Substitutions in a minibinder against a DUF177 domain-containing protein

Our target is a DUF177 domain-containing protein from a Prevotellaceae bacterium.

Target sequence: MSNRDEFIVPLREAAQSDWVRDLSVDDAFFADSEQSEVLGGHLCVQVRVHRNAGDTYSIRFRGEGQVSVPCDRCLRPVQLPVAFDETVQVGYDDNDSADADLIVIPFSQVNFDVSWELMESLLLNLPTQRVHRRSECDADMLDRFSAEEDSADDEA

Starting binder sequence: MSEEEKAENGELMAELRLIVIEFVEEYDESSDGDDDDEEEEELYEKSKKRQKEVFERFPGLSHLRKFLFRVNRRLFFKLIAQIRARRQ

Modelled complex:
């Protein structure tokens, strides 16, 4: 999904310390992604890696910011605040878990690209109905109508 | 990614999300809140079968299969949990 090095986590190295990285997720991240529901945004995301007992890893994505998505009501882009705190589990391919949520990677793989799971965490925390607040849709209609009437309304 | 591929990507993601919502609404209509986990999993498997049928119409997007099924599985069970919490 992403070819930015800042999204690459050296899992075994991270396990030797409490590995933490602060990421800025911006319009370029979304433009490079393999999805088209999120048009753009600006978020601060903290990624934290912790080694579990049994040689699995917890990767925690804690983020907040704003994203742009198509409004379901008026079809113009809408800015939505988003905040998330999601954790995923990663294990190697000799893990016998049947857990569908366990991310399995080859034992030989040193680095893990978190871009997919970051995008997943973001998407899970967007509403299923994505709309402007009522006043924001009304303002867009007034702008299309020309601003002549808006100047008069300031006197009221 | 080309503009055509972006449009197909958006169409696929929206159709899969709508399928999930449809099946969750079926759950909401057919139970009074104390369904067992086997019924929820069976309903999810029906949803997944329909998602696979939609996905076949987008062969150029096969690299998204793992990602999209994972996201939509988590969405399905998140919505089910919200319904169960509302019914208490």

All the structures and binding outcomes here are computed predictions, not measurements.

1. Here is the binder carrying K6→R, which is predicted to outperform the starting design, our first baseline. In binder helix 1, the lysine only grazes target S36, and the arginine has no steady contact. The gains appear in helix 3: binder R73 forms a salt bridge with target D101, while binder K78 pairs with target E86 and hydrogen-bonds to N125. These may help, though their link to position 6 is unclear. We keep R6.

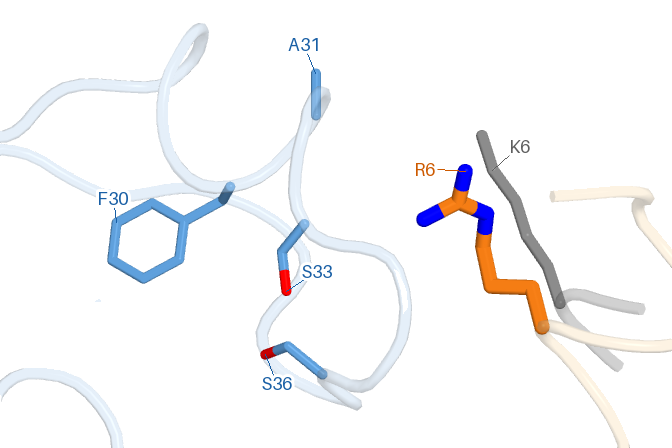
K6→R near target S33 and S36, with the old side chain gray, the new one orange and target residues blue. The close-ups each come from a single predicted structure, whose polar contacts are dashed; a bond that most other predictions lack is treated as absent in the text.

2. Next we assess A14→E with R17→K, and predicted binding is far weaker than the baseline's. In helix 1, binder A14 has no steady contact, but R17 forms salt bridges with target E37 and D72 and lies against R130, despite their like charges. The variant cannot be placed reliably. Lysine may lack arginine's reach, or the new glutamate may repel those acidic loop residues.

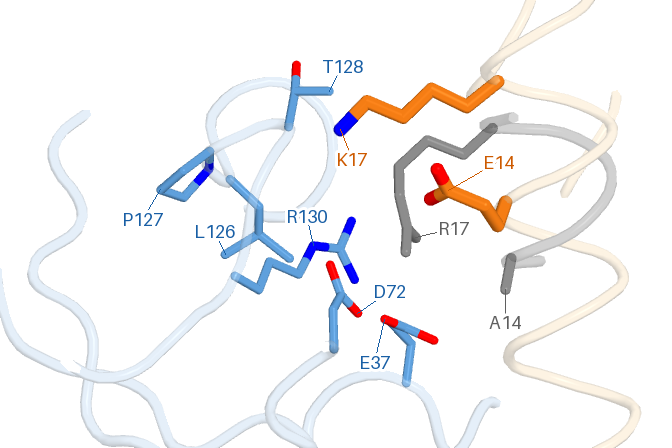
R17→K and A14→E, with target E37, D72, T128 and R130.

3. With R70→W, the computed affinity seems far lower than the baseline's. Binder R70, in helix 3, forms a salt bridge with target E120, hydrogen-bonds to the D101 backbone and rests against I103. Tryptophan leaves no convincing binding arrangement, plausibly because a bulky, neutral ring cannot replace that charge pairing.

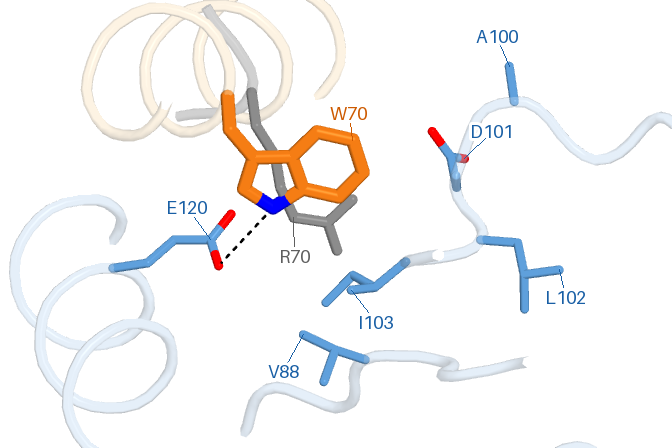
R70→W, with target D101, I103 and E120.

4. When M13→G and E22→A are modeled together, the complex is greatly destabilized. Both lie in binder helix 1, where M13 leans on target Q35 and E37 and binder E22 has no lasting partner. No dependable pose emerges. Glycine removes a side chain and can loosen a helix, but this trial cannot tell us which substitution is responsible.

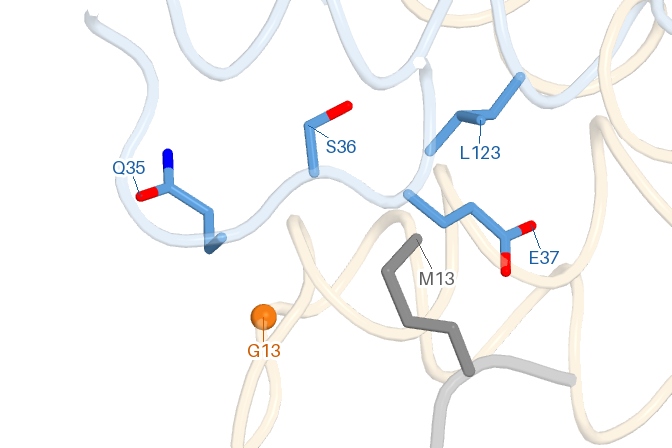
M13→G laid onto the baseline's pose, near target Q35, S36 and E37.

5. The R17→F variant is predicted to be a far weaker binder than the baseline. Its position on the target becomes uncertain, and this time binder position 17 changes alone. Phenylalanine cannot form arginine's salt bridges with target E37 and D72, which suggests that these loops need more from this position than bulk.

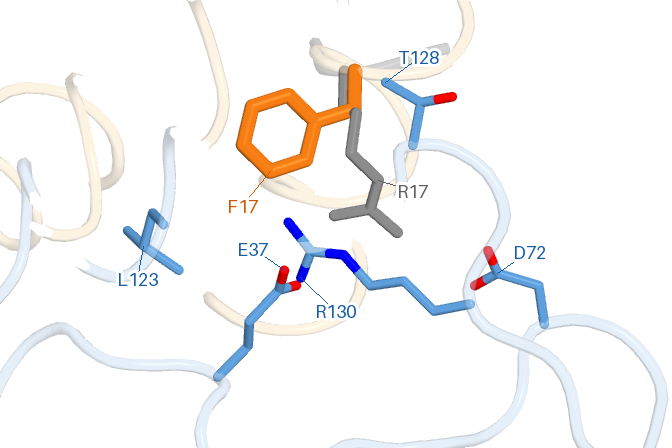
R17→F laid onto the baseline's pose, with target E37, D72 and R130.

6. For E8→D with M13→G, binding is expected to deteriorate sharply from the baseline. Binder E8, in helix 1, makes no steady contact, and aspartate keeps its charge. Glycine again removes the methionine lying against target Q35 and E37, and again no reliable pose appears. Suspicion falls on the shared substitution, though neither trial isolates it.

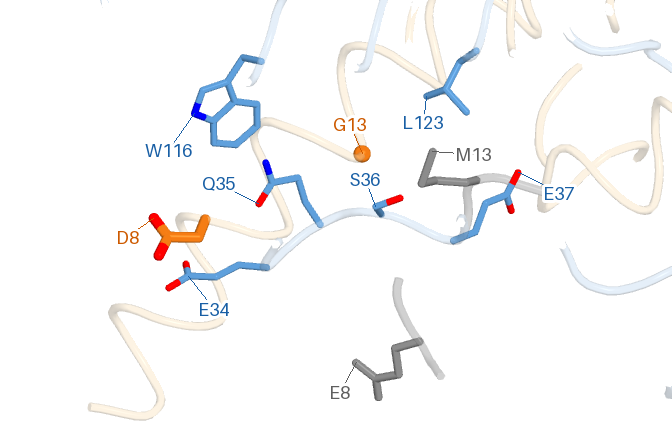
M13→G and E8→D laid onto the baseline's pose, near target E34, Q35 and E37.

7. Now take the binder carrying R6→H and V71→N, which is predicted to fall far short of the baseline. Binder R6 has no steady partner, whereas V71, in helix 3, sits against E120 and L123 of a target helix. The variant has no well-defined placement. A polar amide may suit that partly greasy surface poorly, but the histidine could also contribute.

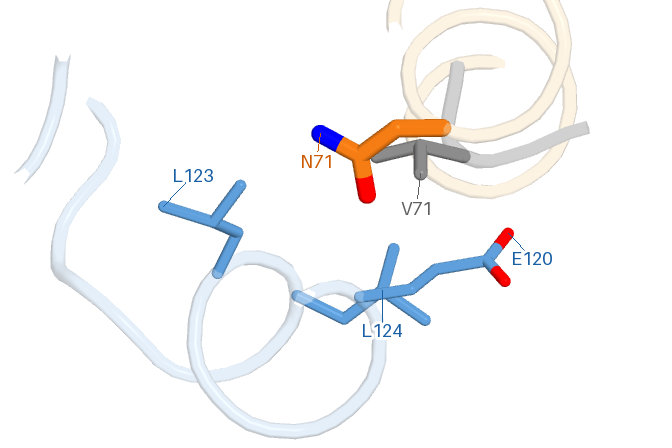
V71→N, with target E120, L123 and L124.

8. We turn to E26→R with L79→Q, whose predicted binding is stronger than the baseline's. Binder position 26, in helix 1, makes no steady contact in either form. In helix 3, Q79 just brushes target T128, where leucine has no lasting contact. Binder R17 gains packing against T128, while binder N9 loses its hold on target E34 and Q35. Extra positive charge may suit this acidic site, but the contacts single out neither substitution. Both carry forward.

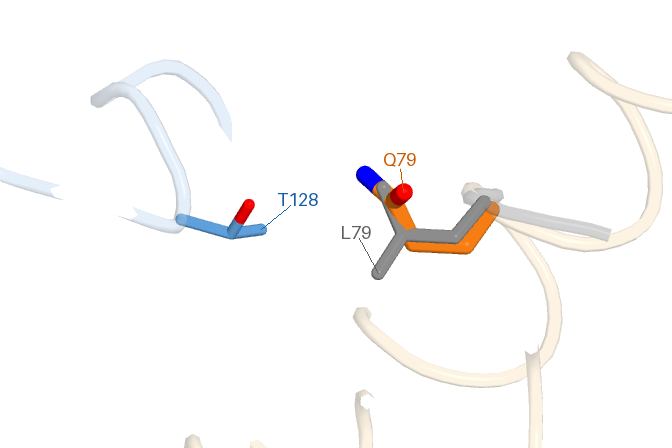
L79→Q beside target T128.

9. With L64→M and R73→P, modeled affinity appears far lower than the baseline's. In helix 3, binder L64 nestles against target Q35 and W116, and binder R73 pairs with target D101. No trustworthy arrangement remains. Proline removes the charge and tends to break helices, a likely cause, although the methionine's effect is unresolved.

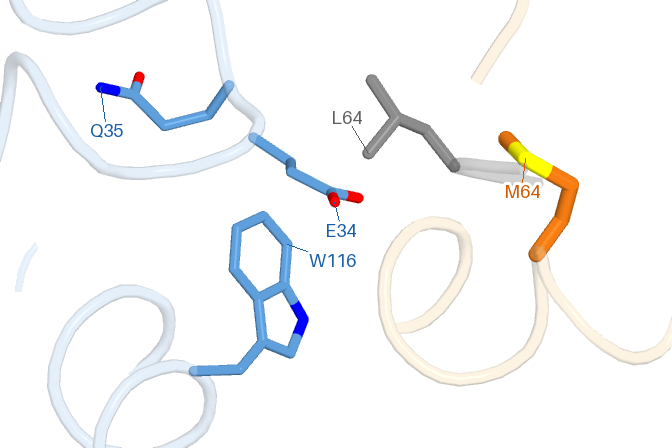
L64→M, with target E34, Q35 and W116.

10. When we model R17→Y with K78→M, the complex is much less stable than the baseline. Binder R17 pairs with target E37 and D72 and hydrogen-bonds to the T128 backbone. Binder K78 pairs with target E86 and hydrogen-bonds to N125 and the L124 backbone. Both replacements are neutral, so both polar networks probably suffer, and the variant finds no clear pose.

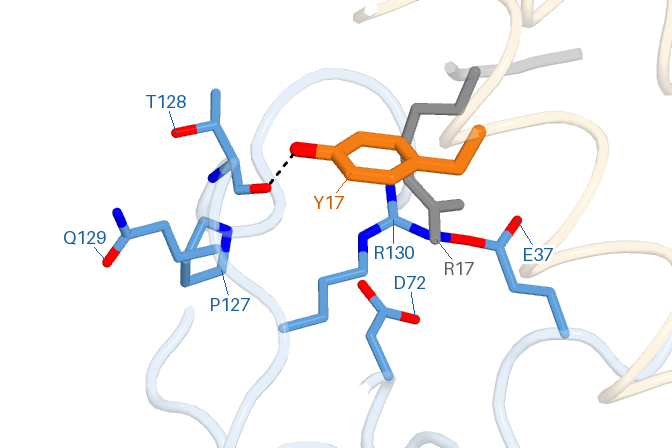
R17→Y, with target E37, D72, T128 and R130.

11. The variant with M13→G and L18→F is a stronger predicted binder than the baseline. In helix 1, binder L18 has no steady contact, but F18 lies against target D72. Binder G13 only skims target E37, and binder R17 loses its salt bridge there. Instead, binder N9 hydrogen-bonds to E37 and the target S36 backbone, and binder M1 meets target Q35. Since M13→G also appears in trials 4 and 6, its effect seems to depend on context: perhaps the new ring supports the helix as it settles differently. Both substitutions join the baseline.

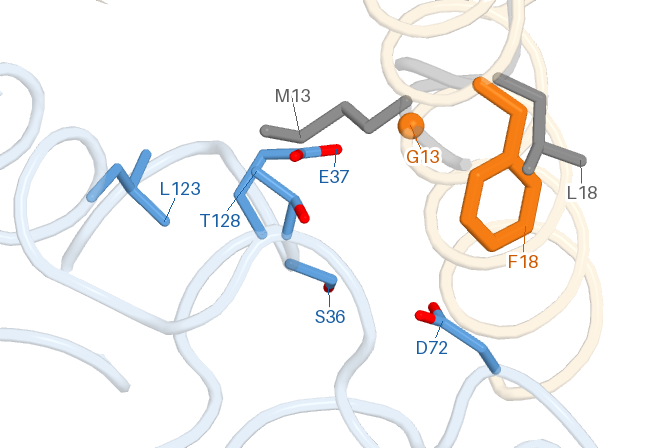
M13→G and L18→F, with target S36, E37 and D72.

12. For L68→Y with Q79→L, binding is expected to weaken relative to the baseline. In binder helix 3, Y68 keeps leucine's packing against target E37 and adds a hydrogen bond, while L79 gives up the faint touch on target T128. Binder R17 regains its E37 salt bridge, but binder N9 and F67 lose their E37 contacts, and binder H63 loses its hydrogen bond to the target E34 backbone. The losses may outweigh the gains.

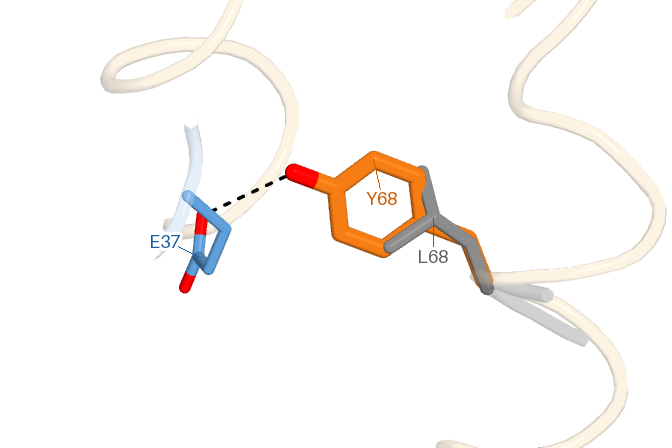
L68→Y beside target E37.

13. Here is the binder carrying L68→Y alone, which is predicted to underperform the baseline. The same contacts come and go around target E34 and E37, so tyrosine is enough to cause that rearrangement. Its new hydrogen bond seems to come at its neighbors' expense.

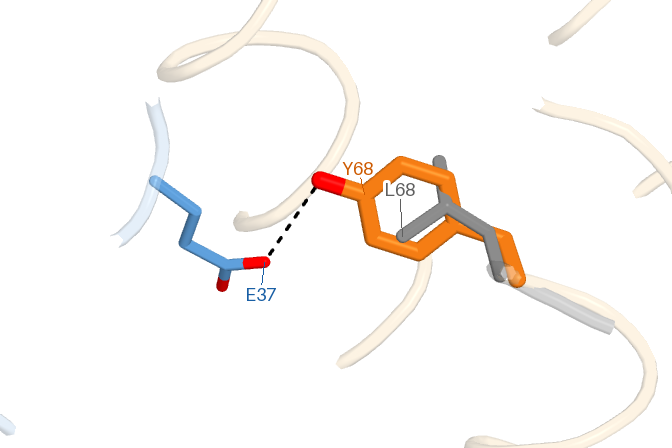
L68→Y, with target E37.

14. The next variant is E15→Q, and its computed binding is on par with the baseline's. Neither side chain at this position in binder helix 1 holds on to the target, which probably explains why losing the charge matters little. We stay with E15.

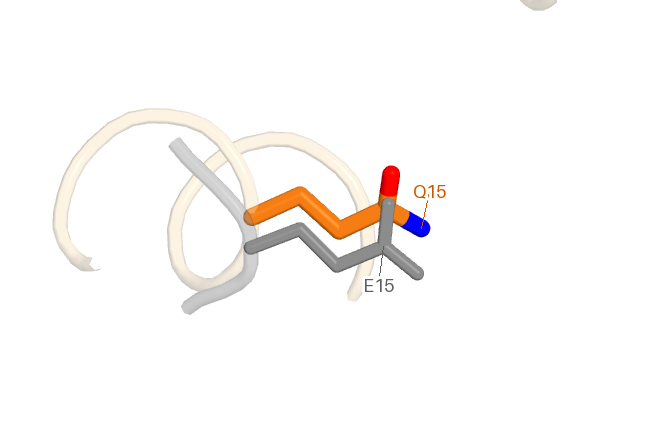
E15→Q, with no target residue close enough to draw.

15. With F67→R and R73→T, predicted affinity looks far lower than the baseline's. Binder F67, in helix 3, touches target E37, W116, M119, E120 and L123, whereas arginine keeps only W116. Binder T73 loses the salt bridge to target D101, and binder M1 and N9 lose contacts with the target's Q35 to E37 loop. A charge probably suits the largely hydrophobic patch poorly, though either substitution could contribute.

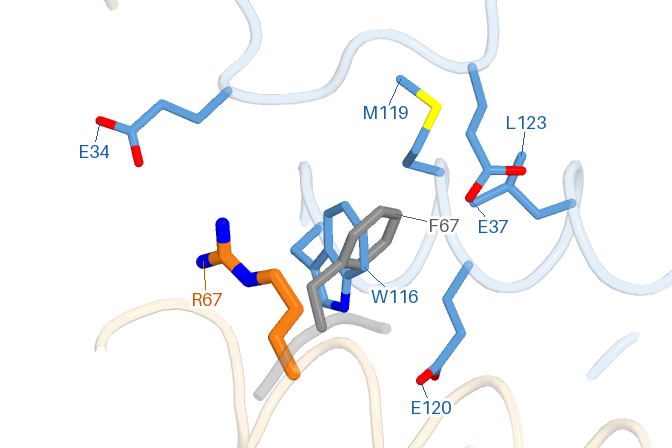
F67→R, with target E37, W116, M119, E120 and L123.

16. When F67→W and K78→Y are modeled, the complex is about as stable as the baseline. Binder W67 covers much of the same patch, trading target E120 for Q35 and hydrogen-bonding to the W116 backbone. Binder Y78 loses the salt bridge to target E86 and the bond to the L124 backbone, but rests on L124 and still bonds to N125. Both may be tolerated, or their effects may cancel. Neither is kept.

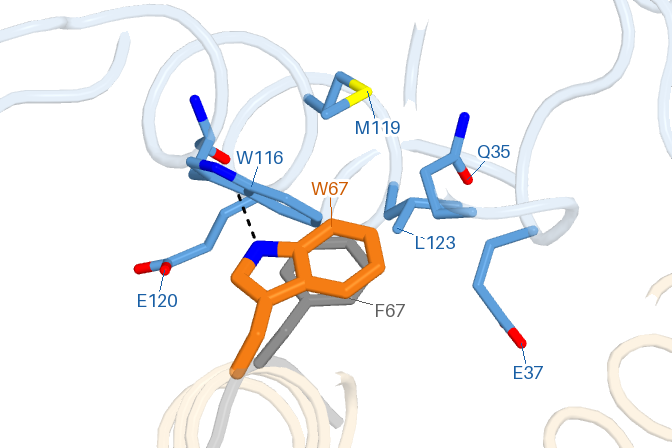
F67→W, with target Q35, W116, M119 and L123.

17. The F67→M variant is predicted to be a weaker binder than the baseline. Methionine still reaches target W116, M119, E120 and L123, but misses E37. Binder N9 loses its E37 hydrogen bond and binder L64 leaves W116, which new packing on target L124 and T128 apparently does not offset. A broad aromatic ring may span the target's helix and loop better than a flexible chain, and F67 stays.

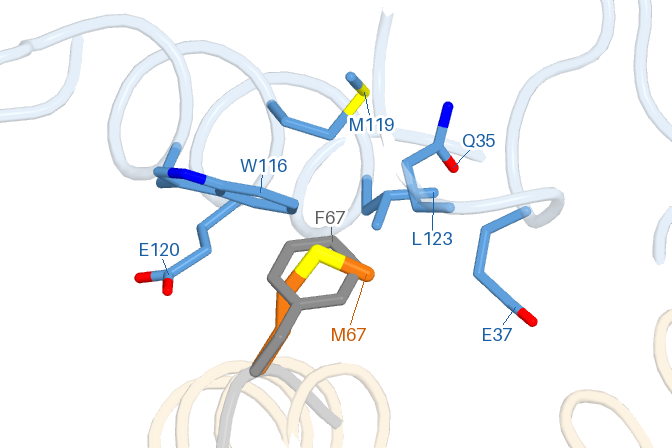
F67→M, with target E37, W116, M119, E120 and L123.

The best design is the one from trial 11, carrying K6→R, M13→G, L18→F, E26→R and L79→Q. It is predicted to bind far better than the start, with a confidently modeled interface.

Final binder sequence: MSEEERAENGELGAELRFIVIEFVERYDESSDGDDDDEEEEELYEKSKKRQKEVFERFPGLSHLRKFLFRVNRRLFFKQIAQIRARRQ

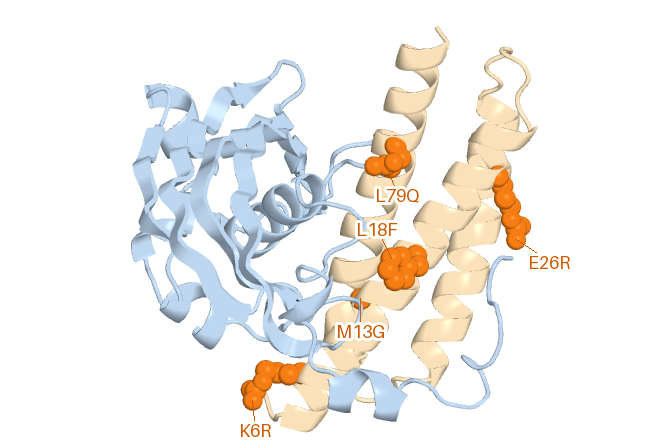
The final complex, with the target pale blue, the binder pale orange and side chains that differ from the start as orange spheres.

So what does this target want? In binder helix 3, the predictions favor an aromatic ring at position 67, flanked by nonpolar L64 and V71, against the target helix bearing W116, M119 and L123. Around that patch they favor positive side chains, with binder R70, R73, R74 and K78 meeting the target's acidic E86, D101 and E120, though tyrosine at 78 is tolerated alongside W67.

In binder helix 1, they favor arginine at 17, facing target D72 and T128, and glycine at 13 paired with phenylalanine at 18. They argue against replacing binder R17, and against tryptophan at 70, tyrosine at 68 or methionine at 67. Less certainly, since these come only in pairs, they disfavor arginine at 67, asparagine at 71, proline at 73, and G13 without F18.